The starting design is an 85-residue minibinder that finds no well-defined position on its target, a HotDog ACOT-type domain-containing protein. Every structure and outcome described here comes from prediction rather than experiment.

Target sequence: MRQPGDISFRTRKWVKPEDLNANGTLFGGSLLRWIDEEAAIYAIVQLGNRRAVTKYMSEIEFVSSAVEGDLIEMGLTATRFGRTSLTMRAQVRNMITRELILSIDKIVFVSLDENGEPVPHGYTEITYDRDRIPAPTSPRRPQL

Starting binder sequence: GKERLEQFTQKNSQLFELGKGLAMVFIEGNLLIIFYLPDVSKPSGFQIFETVIPDPEKLKELKNKKWTKEEIEELIKKLEELIDD

A model of the two together, with the target as the first chain:
Amino acid sequence: MRQPGDISFRTRKWVKPEDLNANGTLFGGSLLRWIDEEAAIYAIVQLGNRRAVTKYMSEIEFVSSAVEGDLIEMGLTATRFGRTSLTMRAQVRNMITRELILSIDKIVFVSLDENGEPVPHGYTEITYDRDRIPAPTSPRRPQL
Amino acid sequence: GKERLEQFTQKNSQLFELGKGLAMVFIEGNLLIIFYLPDVSKPSGFQIFETVIPDPEKLKELKNKKWTKEEIEELIKKLEELIDD
């Protein structure tokens, strides 16, 4: 059974001076980079596949801005499980006022095999656990 | 919009006018990234494609590649097909 598409705002950022554009507001590039990272993590959790990195974003609405010292929160939720793909939506808002900052209605990740080709993931519903991520079988080096 | 595109030019980015739209292509780390606006009069249509290039030899080739408009259009079409299943 698929859960409703309610967004849980699980990630917070404190807007710092280095995150600002020349006008003293949160730089859209910084914001999109943060969302991209959160979306990739969400896709790994949902698909159990670290190779699911082909991304498409559309229907991006910049609703309001943020300034130095603002606390913002970000959330994502799956909206569709395709055969090889996962579609999700994202919202970013001021944590205190709840004013919407950014909305992205369509972010798509494609599950890939080791050759970079689309591969069916086999899921049709959201997980709220980490049950799809394979257990480690050997020590791992940090990816960075 | 266009200001963000211009900020990426120092990363071997290439900017293309495609019909009513604009596209910019570049490599960051092992990612091939396309910023694509199909119609400059409709900024809500702005799209971002990112895909990993797992083969280091192909990554080197793409970093030095001088793209043509036709190649970018084909790449966008291929990426659109990849996400449409």

Each candidate mutates the working design, the best binder so far, and is compared with it. Mutations carry forward only when a candidate becomes the working design.

## Candidate 1: E50R and D85H

Binder Glu50, on the fourth strand, and Asp85, at the C-terminus, have no assignable contacts. Replacing both acids is predicted to be neutral. The binder's position remains uncertain, and the starting design stays.

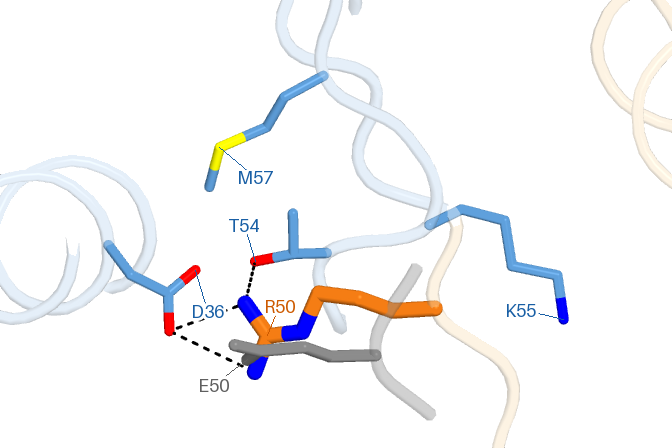
E50R near target Asp36, Thr54, Lys55 and Met57, with the old side chain gray, the new one orange and target residues blue. Only one of the repeated predictions is pictured each time, with dashes for its possible hydrogen bonds; the description keeps to bonds found in a majority of the models.

## Candidate 2: R4L and Q47K

Binder Arg4, in the first helix, and Gln47, on the fourth strand, likewise lack defined partners. The mutations are expected to leave affinity about the same. Leu4 rests against target Leu32 and Phe62, and Lys47 against target Tyr56, without evident advantage.

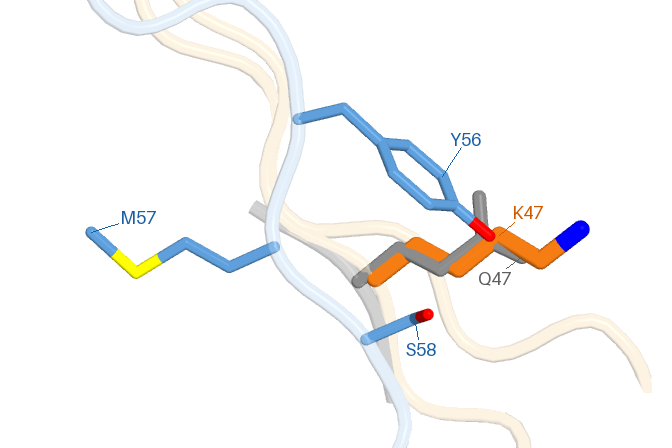
Q47K beside target Tyr56, Met57 and Ser58.

## Candidate 3: E50S and T51V

Binder Glu50 and Thr51 are strand neighbors without settled contacts. Their replacement is predicted to be neutral. Ser50 hydrogen-bonds to target Asp36 and pairs backbones with target Lys55, while Val51 grazes target Val53. These contacts alone appear insufficient.

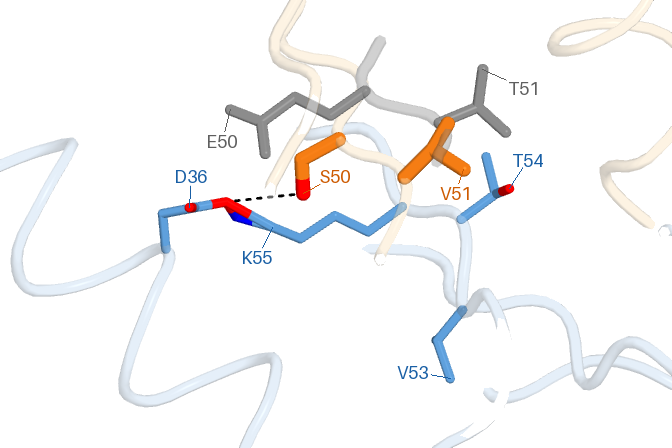
E50S and T51V with target Asp36, Val53, Thr54 and Lys55.

## Candidate 4: L82N and D84F

Leu82 and Asp84 lie in the binder's tail, as yet without defined contacts. The pair is expected to enhance affinity greatly, and this becomes the working design.

Asn82 forms a backbone-mediated hydrogen bond with target Lys55. Phe84 does the same with target Arg80 and Ser85, and lies against target Lys106 and Val108. An aromatic ring plausibly suits valine and the hydrocarbon stem of lysine better than a carboxylate does, though neither mutation is tested alone. The whole binder now settles, its fourth strand pairing with a target strand.

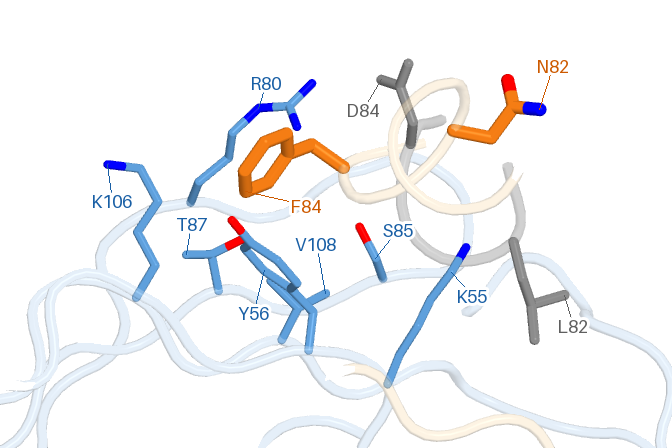
L82N and D84F among target Lys55, Arg80, Ser85, Lys106 and Val108.

## Candidate 5: E50D and V52P

Binder Glu50 touches target Thr54 and pairs backbones with Lys55, close to the like charge of target Asp36. Binder Val52 meets target Val53. The mutations are predicted to be deleterious. Those contacts persist, as does the acid near Asp36, so they offer no clear explanation.

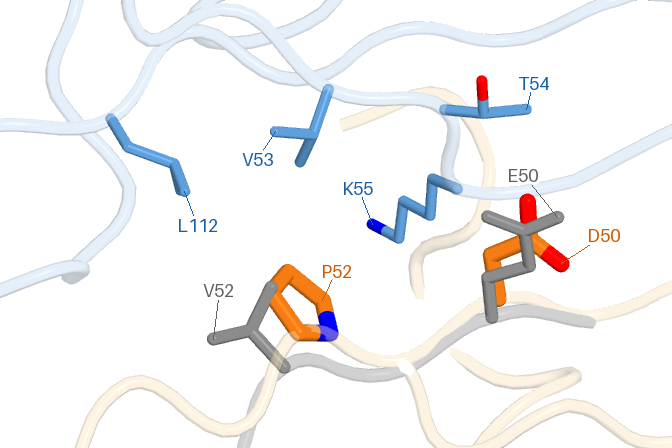
E50D and V52P with target Val53, Thr54, Lys55 and Leu112.

## Candidate 6: S44F and I48F

Binder Ser44, in a loop, touches target Glu61. Binder Ile48, on the fourth strand, lies against target Met57 and Ile60 and pairs backbones with Met57. The two phenylalanines are expected to reduce affinity sharply. The binder loses its defined position, perhaps because one or both rings are too bulky.

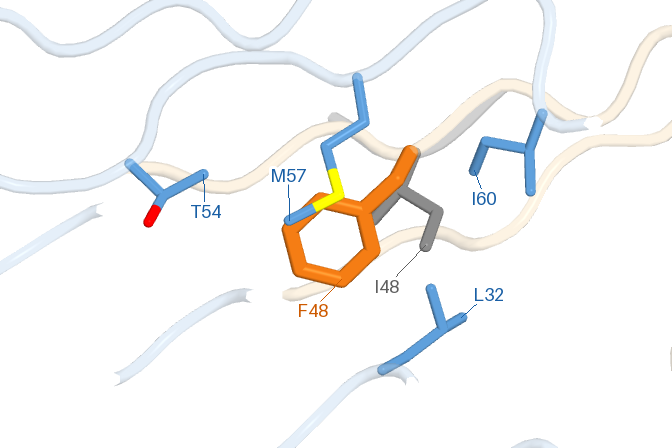
I48F near target Leu32, Thr54, Met57 and Ile60.

## Candidate 7: Q47I and I48D

Binder Gln47 hydrogen-bonds to target Tyr56 and touches target Ser58, while binder Ile48 covers target Met57 and Ile60. The pair is predicted to be strongly deleterious. No reliable placement remains. Isoleucine has no hydrogen-bonding side chain and aspartate is costly to bury, so either could be responsible.

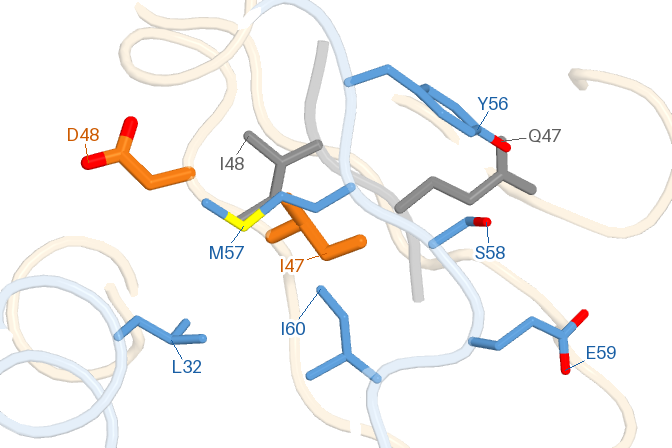
Q47I and I48D laid onto the working design's pose, with target Leu32, Tyr56, Met57, Ser58 and Ile60.

## Candidate 8: F8S and I83M

Binder Phe8, in a loop, nestles against target Gly28, Gly29, Leu32 and Phe62. Binder Ile83 meets target Tyr56 and Val108. These mutations are expected to reduce affinity greatly. The complex becomes ill-defined. Glycines let a flat ring approach closely, and serine probably cannot fill that space, although Met83 may contribute.

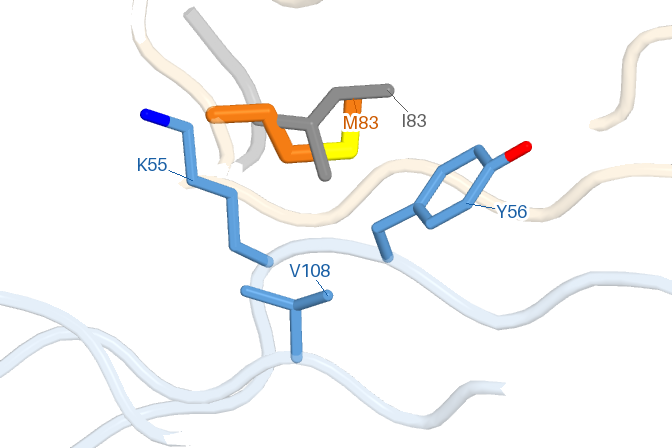
I83M beside target Lys55, Tyr56 and Val108.

## Candidate 9: F8H and E50D

Binder Phe8 covers the patch around target Leu32, and binder Glu50 pairs with target Lys55. Changing both is predicted to be highly deleterious. The binder has no dependable placement. Histidine may be too polar for the patch, but E50D also features in candidate 5's predicted loss.

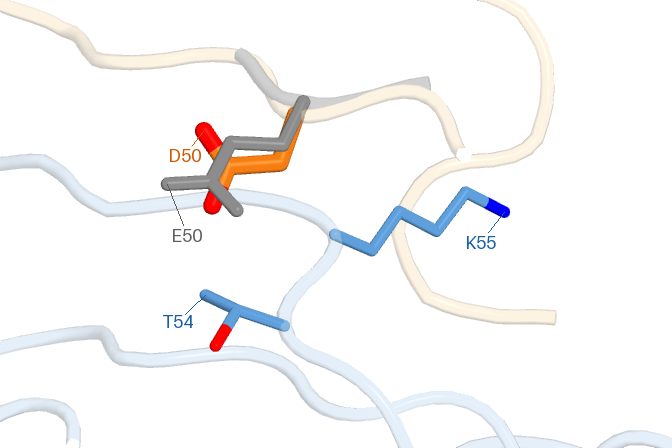
E50D next to target Thr54 and Lys55.

## Candidate 10: I83M and D85L

Binder Ile83 touches target Tyr56 and Val108. Binder Asp85 forms a salt bridge with target Arg83 and backbone hydrogen bonds with target Arg83, Thr84 and Ser85. The mutations are expected to reduce affinity severely. The docking becomes uncertain, possibly through loss of the charge pair, of isoleucine's branched shape, or both.

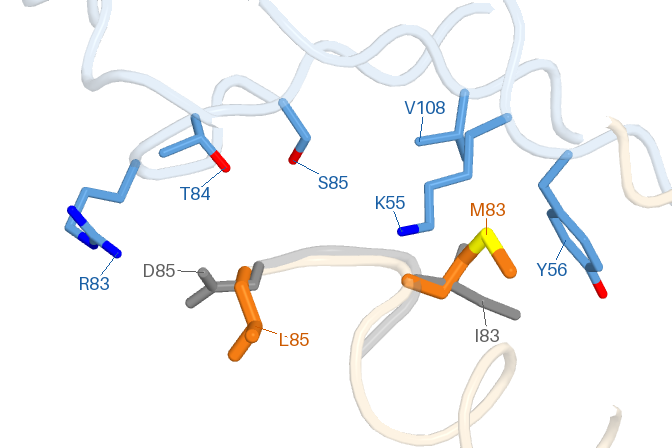
I83M and D85L with target Tyr56, Arg83, Thr84, Ser85 and Val108.

## Candidate 11: L31R and F35Y

Leu31 and Phe35, on the binder's third strand, make no consistent target contact. Their replacement is predicted to be beneficial, giving a new working design.

Arg31 just brushes target Thr54, and Tyr35 target Leu32. Binder Ile48 now also reaches Leu32, while binder Gln47 leaves target Ser58. Such light contacts explain little, though arginine might offset the negative charge around target Asp36.

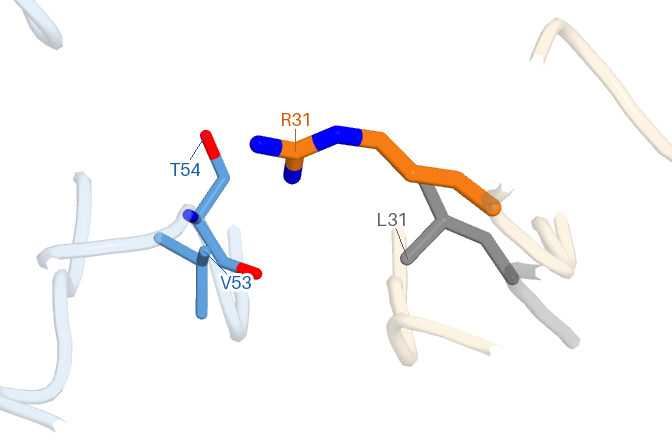
L31R near target Val53 and Thr54.

## Candidate 12: R31K and I48A

Binder Arg31 skims target Thr54, and binder Ile48 sits among target Leu32, Met57 and Ile60. This pair is expected to reduce affinity. Lys31 forms a salt bridge with target Asp36 and binder Phe46 gains backbone bonds, but Ala48 retains only Met57. The lost hydrophobic packing probably outweighs those gains.

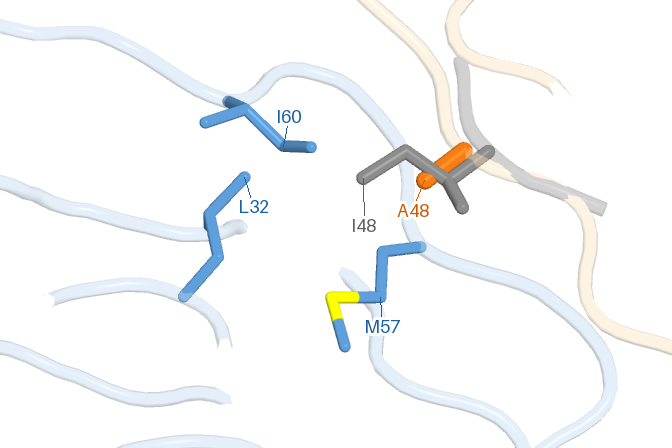
I48A among target Leu32, Met57 and Ile60.

## Candidate 13: F8S and F84V

Binder Phe8 occupies the target's Leu32 patch, and binder Phe84 lies against target Tyr56, Lys106 and Val108. Removing both rings is predicted to be strongly deleterious. Ser8 makes no lasting contact, and Val84 touches target Arg80 and Val108 without the earlier hydrogen bonds. Both sites seem underfilled.

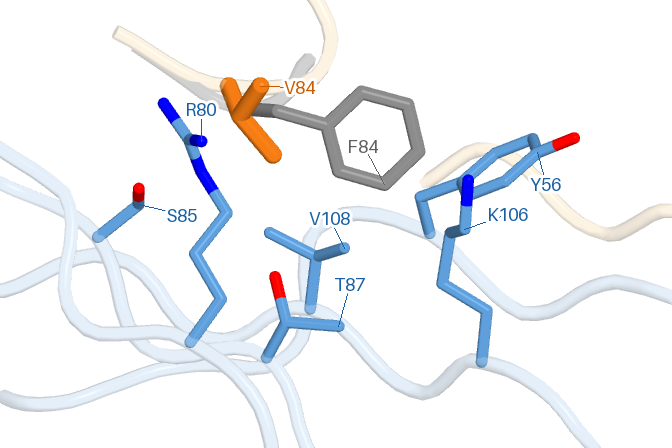
F84V with target Tyr56, Arg80, Ser85, Lys106 and Val108.

## Candidate 14: Y35I and F84A

Binder Tyr35 lightly contacts target Leu32, while binder Phe84 spans target Tyr56, Lys106 and Val108. The mutations are expected to reduce affinity greatly. Ile35 loses touch with the target, and Ala84 only grazes its surroundings. The tail's hydrogen bonds rearrange, as in candidate 13, suggesting that the Phe84 ring helps hold it in register.

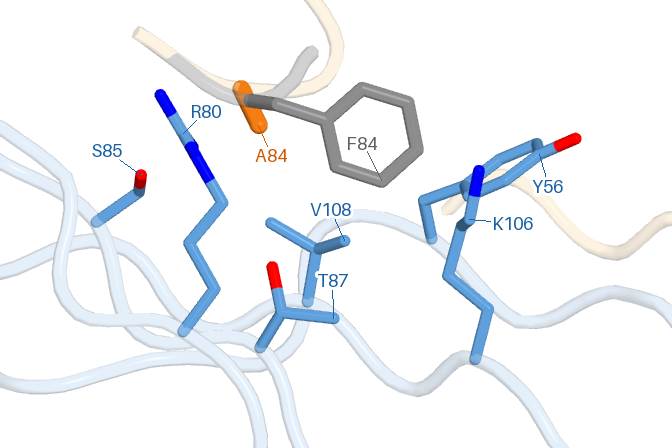
F84A with target Tyr56, Arg80, Ser85, Thr87, Lys106 and Val108.

## Candidate 15: E50N and I83Q

Binder Glu50 lies near target Asp36, and binder Ile83 against target Tyr56 and Val108. Substituting amides is predicted to be highly deleterious. Asn50 keeps the strand pairing without the repulsion, but Gln83 has no stable partner, and binder Asn82, Phe84 and Asp85 each lose contacts. A loosened tail is the likelier cause.

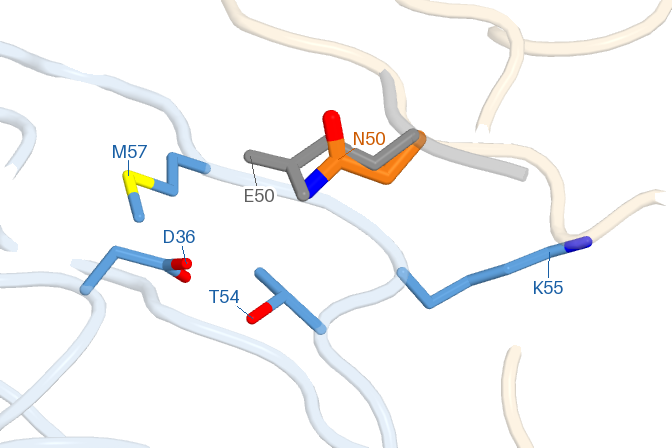
E50N near target Asp36, Thr54, Lys55 and Met57.

## Candidate 16: Q7L and R31W

Binder Gln7, in a loop, makes glancing contact with target Phe27, as binder Arg31 does with target Thr54. These hydrophobic replacements are expected to reduce affinity sharply. The binder no longer settles on the target. The faint original contacts do not explain this, though tryptophan's bulk or the lost charge might.

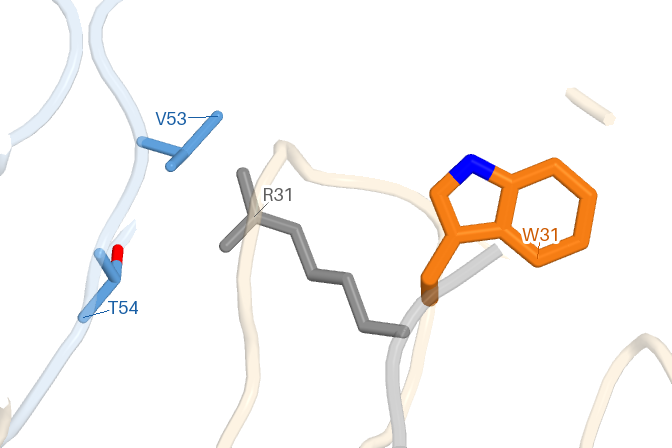
R31W laid onto the working design's pose, beside target Val53 and Thr54.

## Candidate 17: E50V and V52P

Binder Glu50 pairs with target Lys55 close to target Asp36, and binder Val52 rests on target Val53. The combination is predicted to be beneficial and becomes the working design.

Val50 preserves the pairing and lies against target Thr54 and Lys55, while Pro52 only brushes Val53. Binder Phe46 gains a backbone bond to target Ile60, and binder Arg31 now forms a salt bridge with target Asp36. Valine favors strands and removes the like charge. Since V52P also appears in candidate 5, Val50 is the likelier source of the gain, although the backgrounds differ.

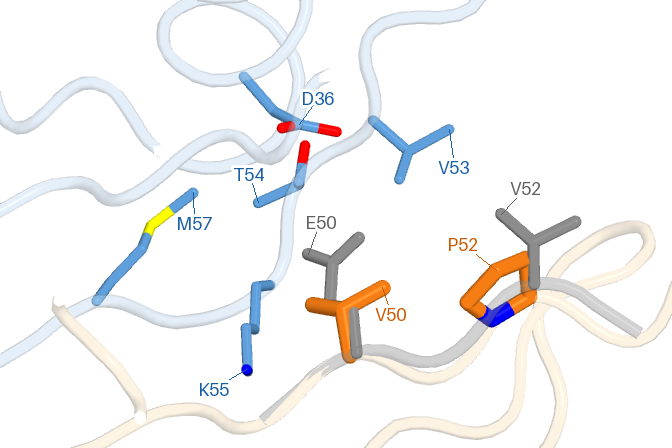
E50V and V52P with target Asp36, Val53, Thr54 and Lys55.

## Candidate 18: R31N and D85A

Binder Arg31 and Asp85 form salt bridges with target Asp36 and Arg83, respectively. Neutralizing both is expected to reduce affinity. Asn31 has no consistent contact, and Ala85 keeps only its backbone bonds. At least one charge pair probably matters, though binder Phe46 also loses its backbone bond to target Ile60.

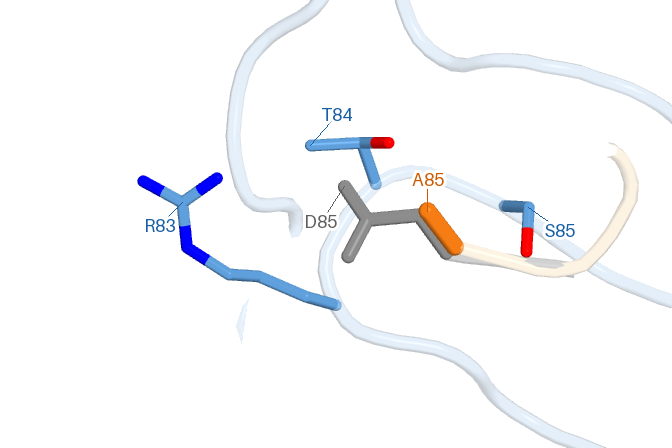
D85A beside target Arg83, Thr84 and Ser85.

## What the target favors

Candidate 17 is the best design overall. It carries L31R, F35Y, E50V, V52P, L82N and D84F, which together give a confidently modelled interface and are expected to enhance affinity greatly over the start.

Final binder sequence: GKERLEQFTQKNSQLFELGKGLAMVFIEGNRLIIYYLPDVSKPSGFQIFVTPIPDPEKLKELKNKKWTKEEIEELIKKLEENIFD

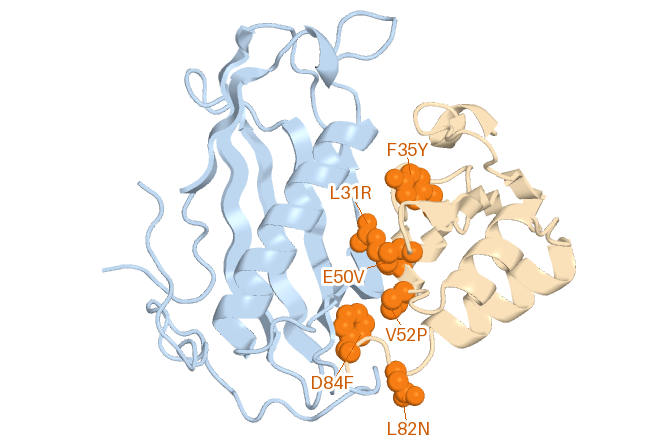
The final complex, with the target pale blue, the binder pale orange and side chains that differ from the start as orange spheres.

The predictions favor a binder whose residues 46 to 50 pair backbones with target Lys55, Met57 and Ile60. Along this stretch, glutamine at 47 hydrogen-bonds to target Tyr56, Phe49 lies against that same ring, a medium-sized aliphatic side chain suits 48, and uncharged valine suits 50.

Hydrophobic anchors accompany the strand: binder Phe8 on target Gly28, Gly29, Leu32 and Phe62, and binder Ile83 and Phe84, following Asn82, around target Val108. Complementary charges complete the interface, with binder Glu28, Arg31 and Asp85 facing target Arg33, Asp36 and Arg83, respectively.

Because the mutations come in pairs, preferences at single positions remain inferences. The predictions tend to disfavor smaller side chains at binder positions 8 and 84, polar or flexible ones at 83, anything much smaller, bulkier or charged at 48, an acid at 50, and loss of the charges at 31 and 85.